# Minibinder variants against a SUF system NifU family Fe-S cluster assembly protein

The binder covers a surface made of helices, a short stretch of strand and cysteine-bearing loops. The target is a SUF system NifU family Fe-S cluster assembly protein from a Gemmatimonadota bacterium, possibly one domain of it.

Target sequence: MLLLMTSDQDELFQAVIQDHFERPRNHGLLGNPTHSGAAHNPFCGDTVRISLRIRDLQVEQVGFEGRGCTISQAAASMLSDLIAGEKANDARRLVAEFVHQITSTGSISPELGDLRALMGVRRFPNRIRCATLAAEAFNRATSEERLGQDQSASEG

Starting binder, a helical chain of 68 residues: ETELERRMRLRVENAGTINSLLFDFELLYEQYVGKGIVSEKEFLELKKKFIKKFIERQKEEIKKLKNQ

All structures and binding effects here are model predictions, and experiments might disagree. Each variant is made from, and compared with, the incumbent, meaning the best design so far. Replacements are always in the binder. The starting design has no reliably modelled placement on the target.

## Glutamine 31 to glutamate

This replacement in helix 2 ranks about level with the starting design. It adds a negative charge with little change in size, but neither version docks convincingly, so there are no contacts to compare. The starting design remains the incumbent.

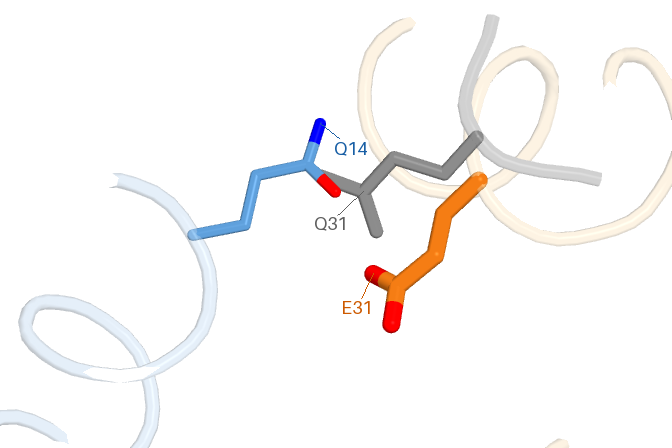
Glutamine 31 to glutamate near target Gln14, with the old side chain in gray, the new one in orange and target residues in blue. The close-ups each come from a single predicted structure, whose polar contacts are dashed; the text goes by what most predictions agree on, which may be fewer bonds.

## Glutamate 30 to glutamine, isoleucine 37 to lysine

The modelled interface improves with this pair, which becomes the incumbent. The binder now has a defined placement, yet neither Gln30 in helix 2 nor Lys37 in the following loop keeps in contact with the target. The benefit may be indirect, perhaps through a more positive overall charge.

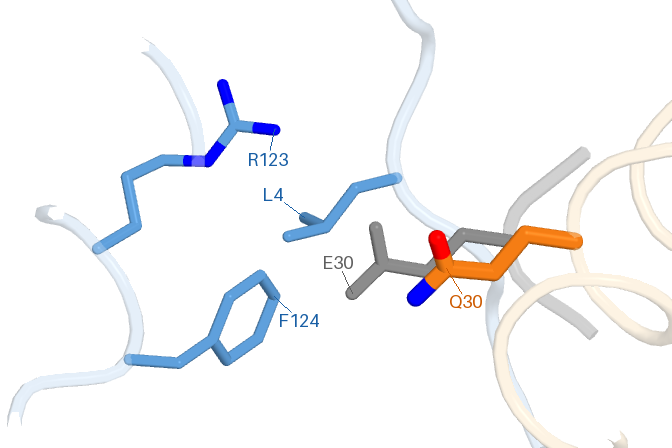
Glutamate 30 to glutamine, with target Leu4, Arg123 and Phe124.

## Arginine 6 to tyrosine, phenylalanine 23 to glutamate

The variant underperforms by a wide margin in silico and is dropped. In the incumbent, Arg6 in helix 1 forms a salt bridge with target Glu22, and Phe23 in helix 2 lies against target Cys69, Ile71 and Arg127. Removing the positive charge and swapping the ring for an acid leaves no dependable binding mode. Either change could be responsible.

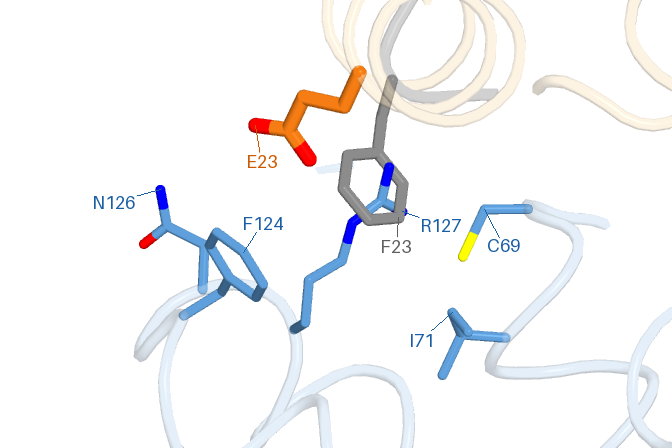
Phenylalanine 23 to glutamate, with target Cys69, Ile71, Phe124 and Arg127.

## Arginine 7 to lysine, lysine 35 to leucine

Predicted affinity decreases, and the incumbent stays. Arg7 in helix 1 rests against target Gln18, while Lys35 in the loop after helix 2 pairs with target Glu11. Lysine keeps the charge at 7 but lacks arginine's flat end group, and leucine cannot form a salt bridge. Either may explain why the placement becomes uncertain.

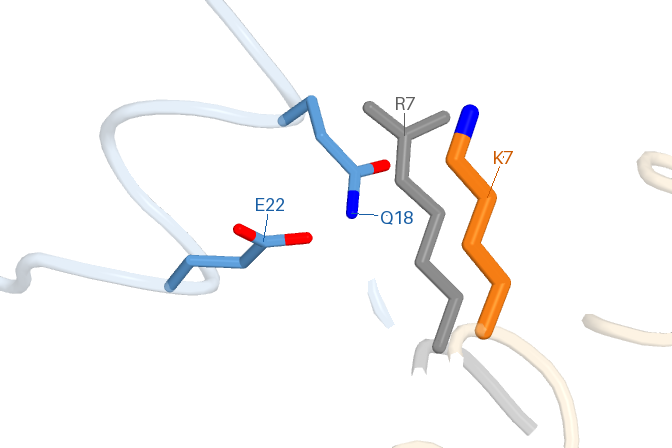
Arginine 7 to lysine beside target Gln18 and Glu22.

## Aspartate 24 to asparagine, lysine 35 to methionine

Together these are computed to be strongly unfavorable and are not kept. Asp24 in helix 2 sits against target Cys69 and Thr70, hydrogen bonding to the backbone and side chain of Thr70. Asparagine is a weaker acceptor, and methionine gives up the salt bridge to target Glu11. The variant has no reliable docking, and the two effects cannot be separated.

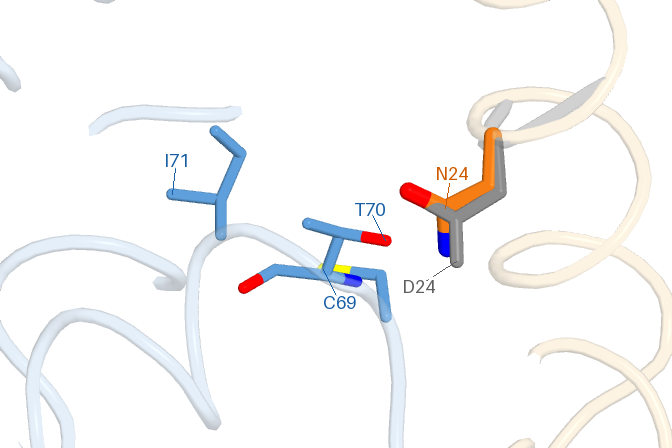
Aspartate 24 to asparagine, overlaid on the earlier design's pose, with target Cys69, Thr70 and Ile71.

## Leucine 10 to glutamine, asparagine 19 to serine, aspartate 24 to threonine, tyrosine 29 to phenylalanine

This variant ranks far worse and is discarded. Leu10 in helix 1 leans on target Glu22. In helix 2, Asn19 hydrogen bonds to the backbone of target Phe43, Asp24 engages target Thr70, and Tyr29 has no lasting contact. With several interface residues altered at once, the loss of a defined placement cannot be traced to any one.

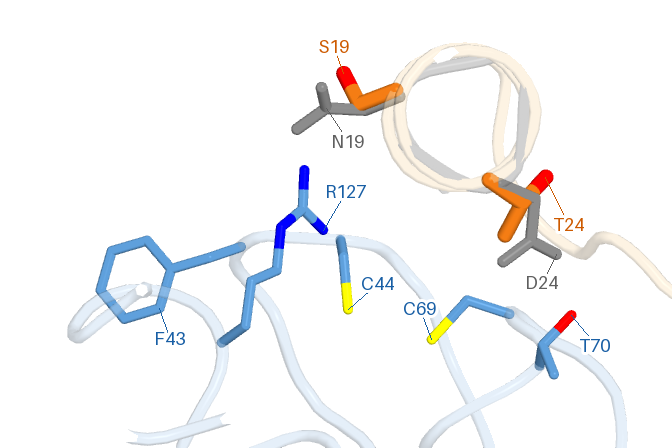
Aspartate 24 to threonine and asparagine 19 to serine, overlaid on the earlier design's pose, with target Phe43, Cys44, Cys69 and Thr70.

## Tyrosine 32 to glutamate, leucine 44 to lysine, glutamate 45 to lysine, lysine 47 to alanine

The set outperforms the incumbent in silico and takes its place. Position 32 is in helix 2 and the others in helix 3, and none holds a contact with the target before or after. Elsewhere, binder Leu27 gains packing against target Ile71 and Phe124, and Gln31 against target Gln14, while Glu61 loses a salt bridge to target Arg67. The binder appears to settle differently, for reasons the contacts do not reveal.

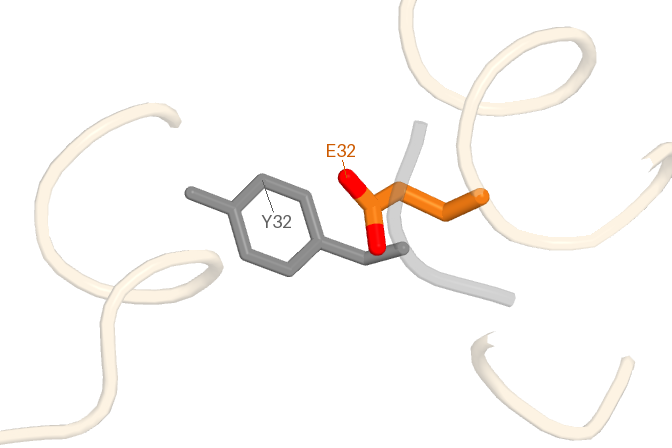
Tyrosine 32 to glutamate, with no target residue near enough to draw.

## Asparagine 14 to threonine, asparagine 19 to arginine

The modelled interface deteriorates sharply, so the incumbent is retained. Asn14 in helix 1 rests on target Phe21 and hydrogen bonds to the backbone of target Gly68 through both its main chain and its side chain. Asn19 bonds to the backbone of target Phe43. Branched threonine and long arginine probably cannot reproduce these close polar fits, and the docking becomes unreliable.

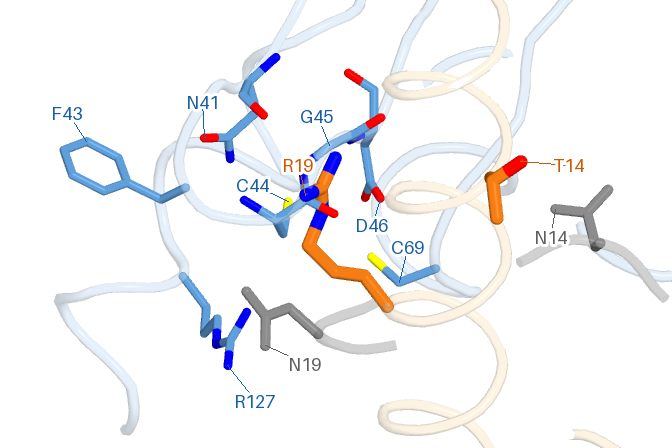
Asparagine 14 to threonine and asparagine 19 to arginine, overlaid on the earlier design's pose, with target Phe43, Cys44, Cys69 and Arg127.

## Glutamine 31 to glutamate, glycine 34 to lysine

Predicted affinity increases, and both helix 2 replacements are carried forward. Position 31 trades packing on target Gln14 for a glancing contact with target Gln18, and position 34 stays clear of the target.

Binder Arg7 gains packing and a salt bridge with target Glu22, although binder Glu3 also approaches that like charge. The binder loses the Asn14 side-chain bond to target Gly68, Phe23 packing on target Cys69 and Leu27 packing on target Phe124. Lysine may stabilize the helix better than glycine, but Glu31 was neutral only in a different background, so the credit cannot be assigned.

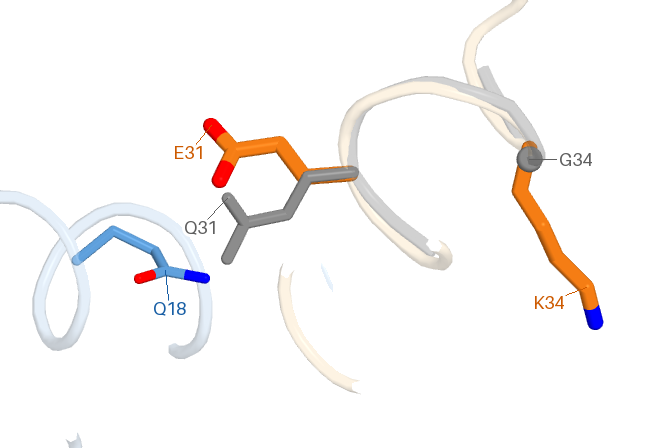
Glutamine 31 to glutamate and glycine 34 to lysine near target Gln18, with the old binder superimposed on the new pose.

## Arginine 11 to valine, phenylalanine 23 to tyrosine

In silico, this pair underperforms severely and is set aside. Arg11 in helix 1 hydrogen bonds to target Gln18, lies along Phe21 and Glu22, and forms a salt bridge with Glu22. Valine has neither that reach nor that charge. Tyrosine adds a hydroxyl to the ring that meets target Ile71 and Arg127. Either could account for the variant's uncertain placement.

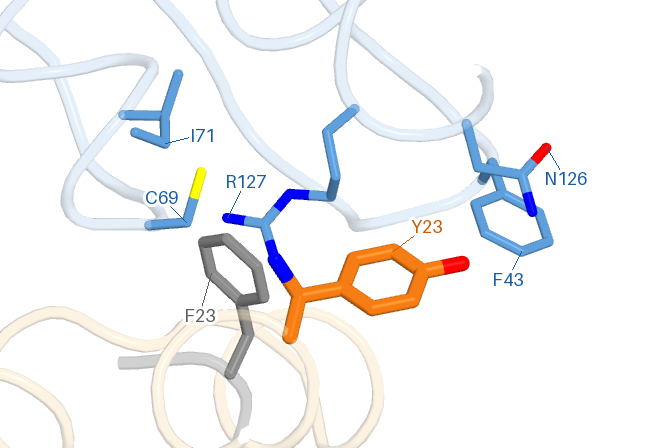
Phenylalanine 23 to tyrosine, with target Phe43, Cys69, Ile71 and Arg127.

## Serine 20 to lysine, glutamate 31 to leucine

These helix 2 replacements rank much worse, leaving the incumbent in place. Ser20 only brushes target Cys44, Asp46 and Cys69, and Glu31 grazes target Gln18. No convincing complex is modelled afterward. Lysine may be too large beside the cysteine loops, though a contribution from Leu31 cannot be excluded.

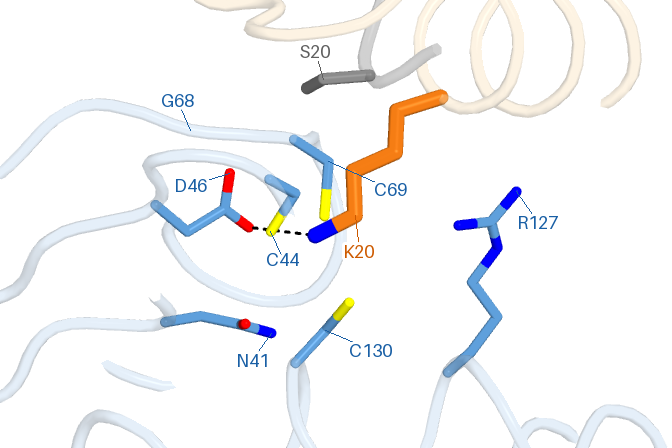
Serine 20 to lysine among target Cys44, Asp46, Cys69 and Arg127.

## Leucine 27 to isoleucine

This helix 2 replacement is computed to be unfavorable and is not adopted. Leu27 packs against target Thr70 and makes a backbone hydrogen bond to target Gln14. Ile27 merely skims target Gln14 and Gln18, and binder Arg7 stops packing on target Glu22. As the two side chains are isomers, shape is the likely cause: isoleucine branches closer to the backbone.

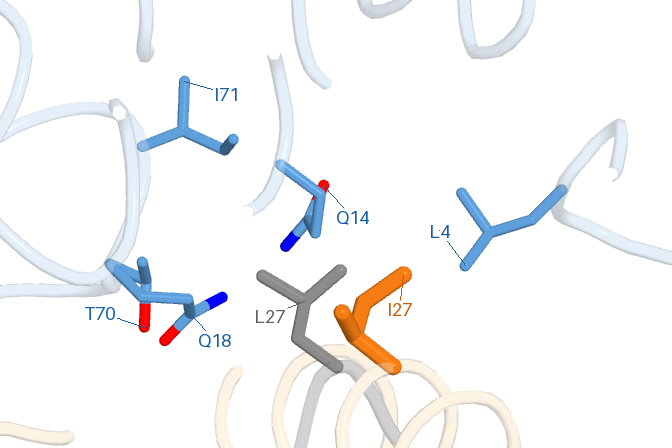
Leucine 27 to isoleucine, with target Gln14, Gln18, Thr70 and Ile71.

## Aspartate 24 to leucine

Predicted affinity decreases steeply, and Asp24 stays. Leucine has a similar branching pattern but cannot accept hydrogen bonds from target Thr70, and the binder loses its defined placement. This lone replacement suggests that filling the space beside target Cys69 and Thr70 is not enough.

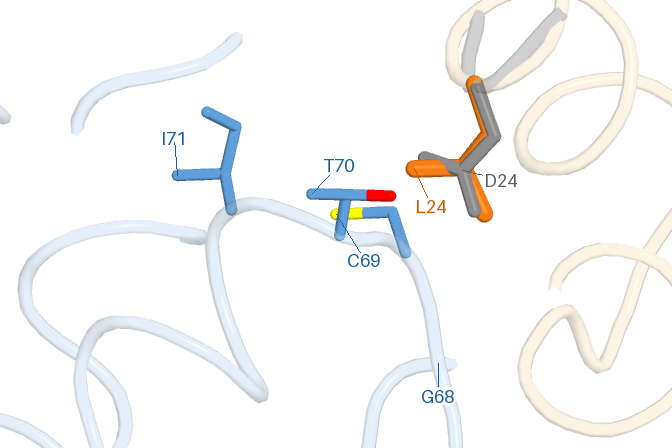
Aspartate 24 to leucine, overlaid on the earlier design's pose, with target Gly68, Cys69, Thr70 and Ile71.

## Glutamate 1 to methionine, glutamate 13 to aspartate

The pair is computed to be favorable and gives the next incumbent. The N-terminal residue stays off the target, while position 13 in helix 1, previously unengaged, makes a backbone hydrogen bond to target Arg67. Binder Ser20 gains a hydrogen bond to target Arg127. Target Glu22 loses both its close approach to binder Glu3 and its salt bridge with binder Arg6. The new bonds and reduced repulsion plausibly outweigh that lost bridge.

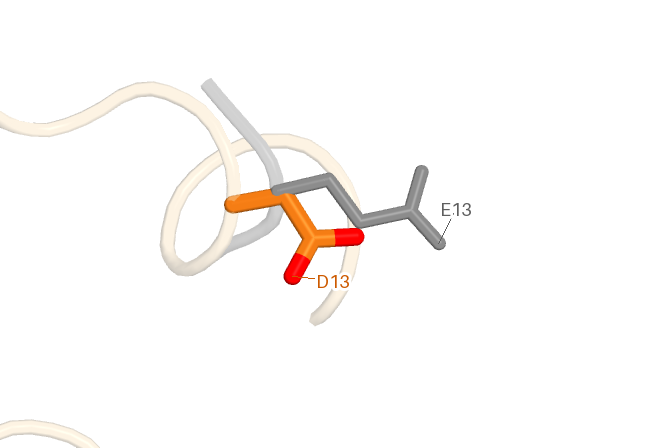
Glutamate 13 to aspartate, with no target residue within drawing range.

## Arginine 11 to tryptophan, glycine 16 to serine

With these two, the modelled interface deteriorates greatly, and neither is kept. Tryptophan cannot replace the Arg11 salt bridge to target Glu22. Gly16, in the turn between helices 1 and 2, lightly touches target Cys44, and serine could crowd or strain that turn. Docking is again unreliable, consistent with a need for Arg11, although that position is never changed alone.

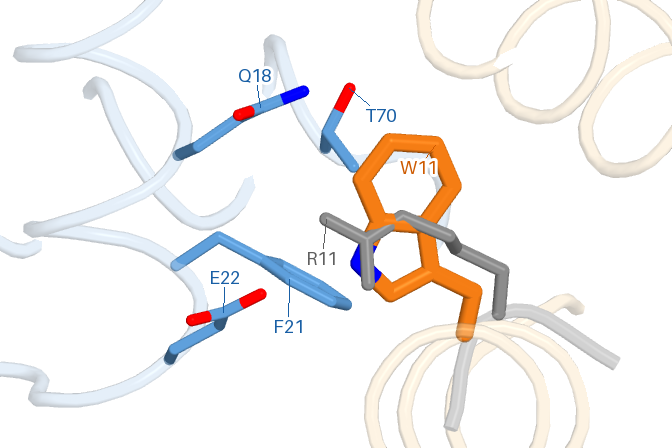
Arginine 11 to tryptophan, with target Gln18, Phe21, Glu22 and Thr70.

## Leucine 28 to phenylalanine

This helix 2 variant ranks better and becomes the incumbent. Leu28 grazes target Gln18, and the larger ring also reaches target Glu22, still lightly. Binder Glu31 now packs against target Gln14, Ala15 and Gln18. Meanwhile, Arg11 loses its hydrogen bond to target Gln18 and its packing on Glu22, and Leu27 leaves target Thr70. The ring probably helps by reseating helix 2 more than through its own contacts.

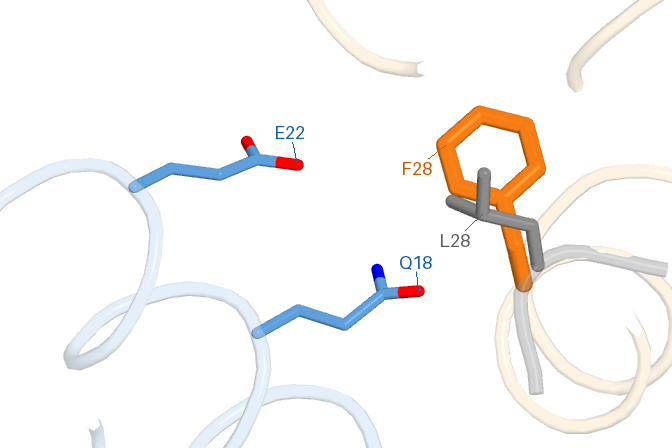
Leucine 28 to phenylalanine beside target Gln18 and Glu22.

## Aspartate 24 to methionine

The variant ranks far below the incumbent and is dropped. Methionine is flexible but cannot stand in for the carboxylate's hydrogen bonds to target Thr70, and no trustworthy placement remains. Asparagine, threonine, leucine and methionine all lack that charged acceptor, which may explain why every variant at this position fares poorly.

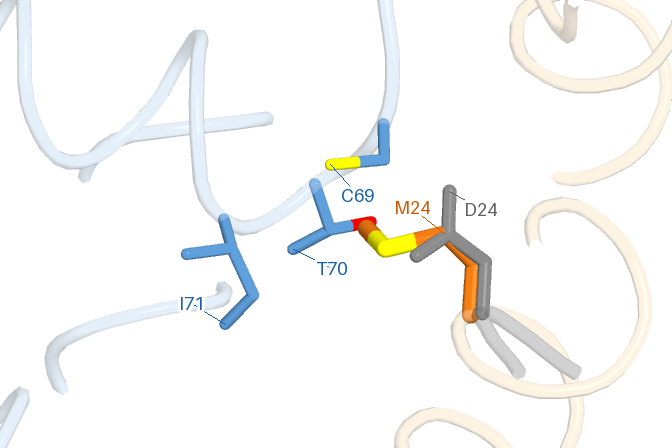
Aspartate 24 to methionine, overlaid on the earlier design's pose, with target Cys69, Thr70 and Ile71.

## The best design

The variant that introduces Phe28 is the best overall. It ranks far better than the start, and its interface is predicted with confidence. It carries Met1, Asp13, Phe28, Gln30, Glu31, Glu32, Lys34, Lys37, Lys44, Lys45 and Ala47.

Its sequence: MTELERRMRLRVDNAGTINSLLFDFELFYQEEVKKGKVSEKEFKKLAKKFIKKFIERQKEEIKKLKNQ

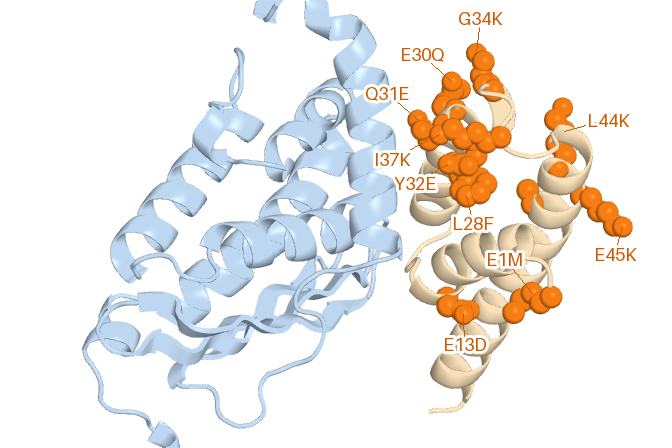
The complete complex, with the target in pale blue, the binder in pale orange and side chains that differ from the start as orange spheres.

## What this target wants from a binder

The predictions most clearly favor aspartate at binder position 24, hydrogen bonded to target Thr70. Beside it, they favor hydrophobic packing from Phe23 against target Ile71, Phe124 and Arg127, and from Leu27 against Ile71, with a phenylalanine ring at 28.

On helix 1, the favored design offers Arg7 and Arg11 to target Glu22, while Leu10, Arg11 and Asn14 cover target Phe21. The backbones of Asp13 and Asn14 bond to target Arg67 and Gly68. Compact residues suit the turn, where Thr17 meets target Cys44 and Asn19 and Ser20 bond to target Arg127. At the far end of helix 2, long polar side chains serve: Glu31 and Glu32 meet target Gln18, and Lys35 lies against target Glu11.

The predictions argue against hydrophobic residues at 24 and isoleucine at 27. Less conclusively, since these changes come in combinations, they disfavor removing the positive charge at 11 or 35, altering Phe23 or Asn14, and enlarging positions 16, 19 or 20. Positions away from the target are also worth varying, because several computed gains come from them.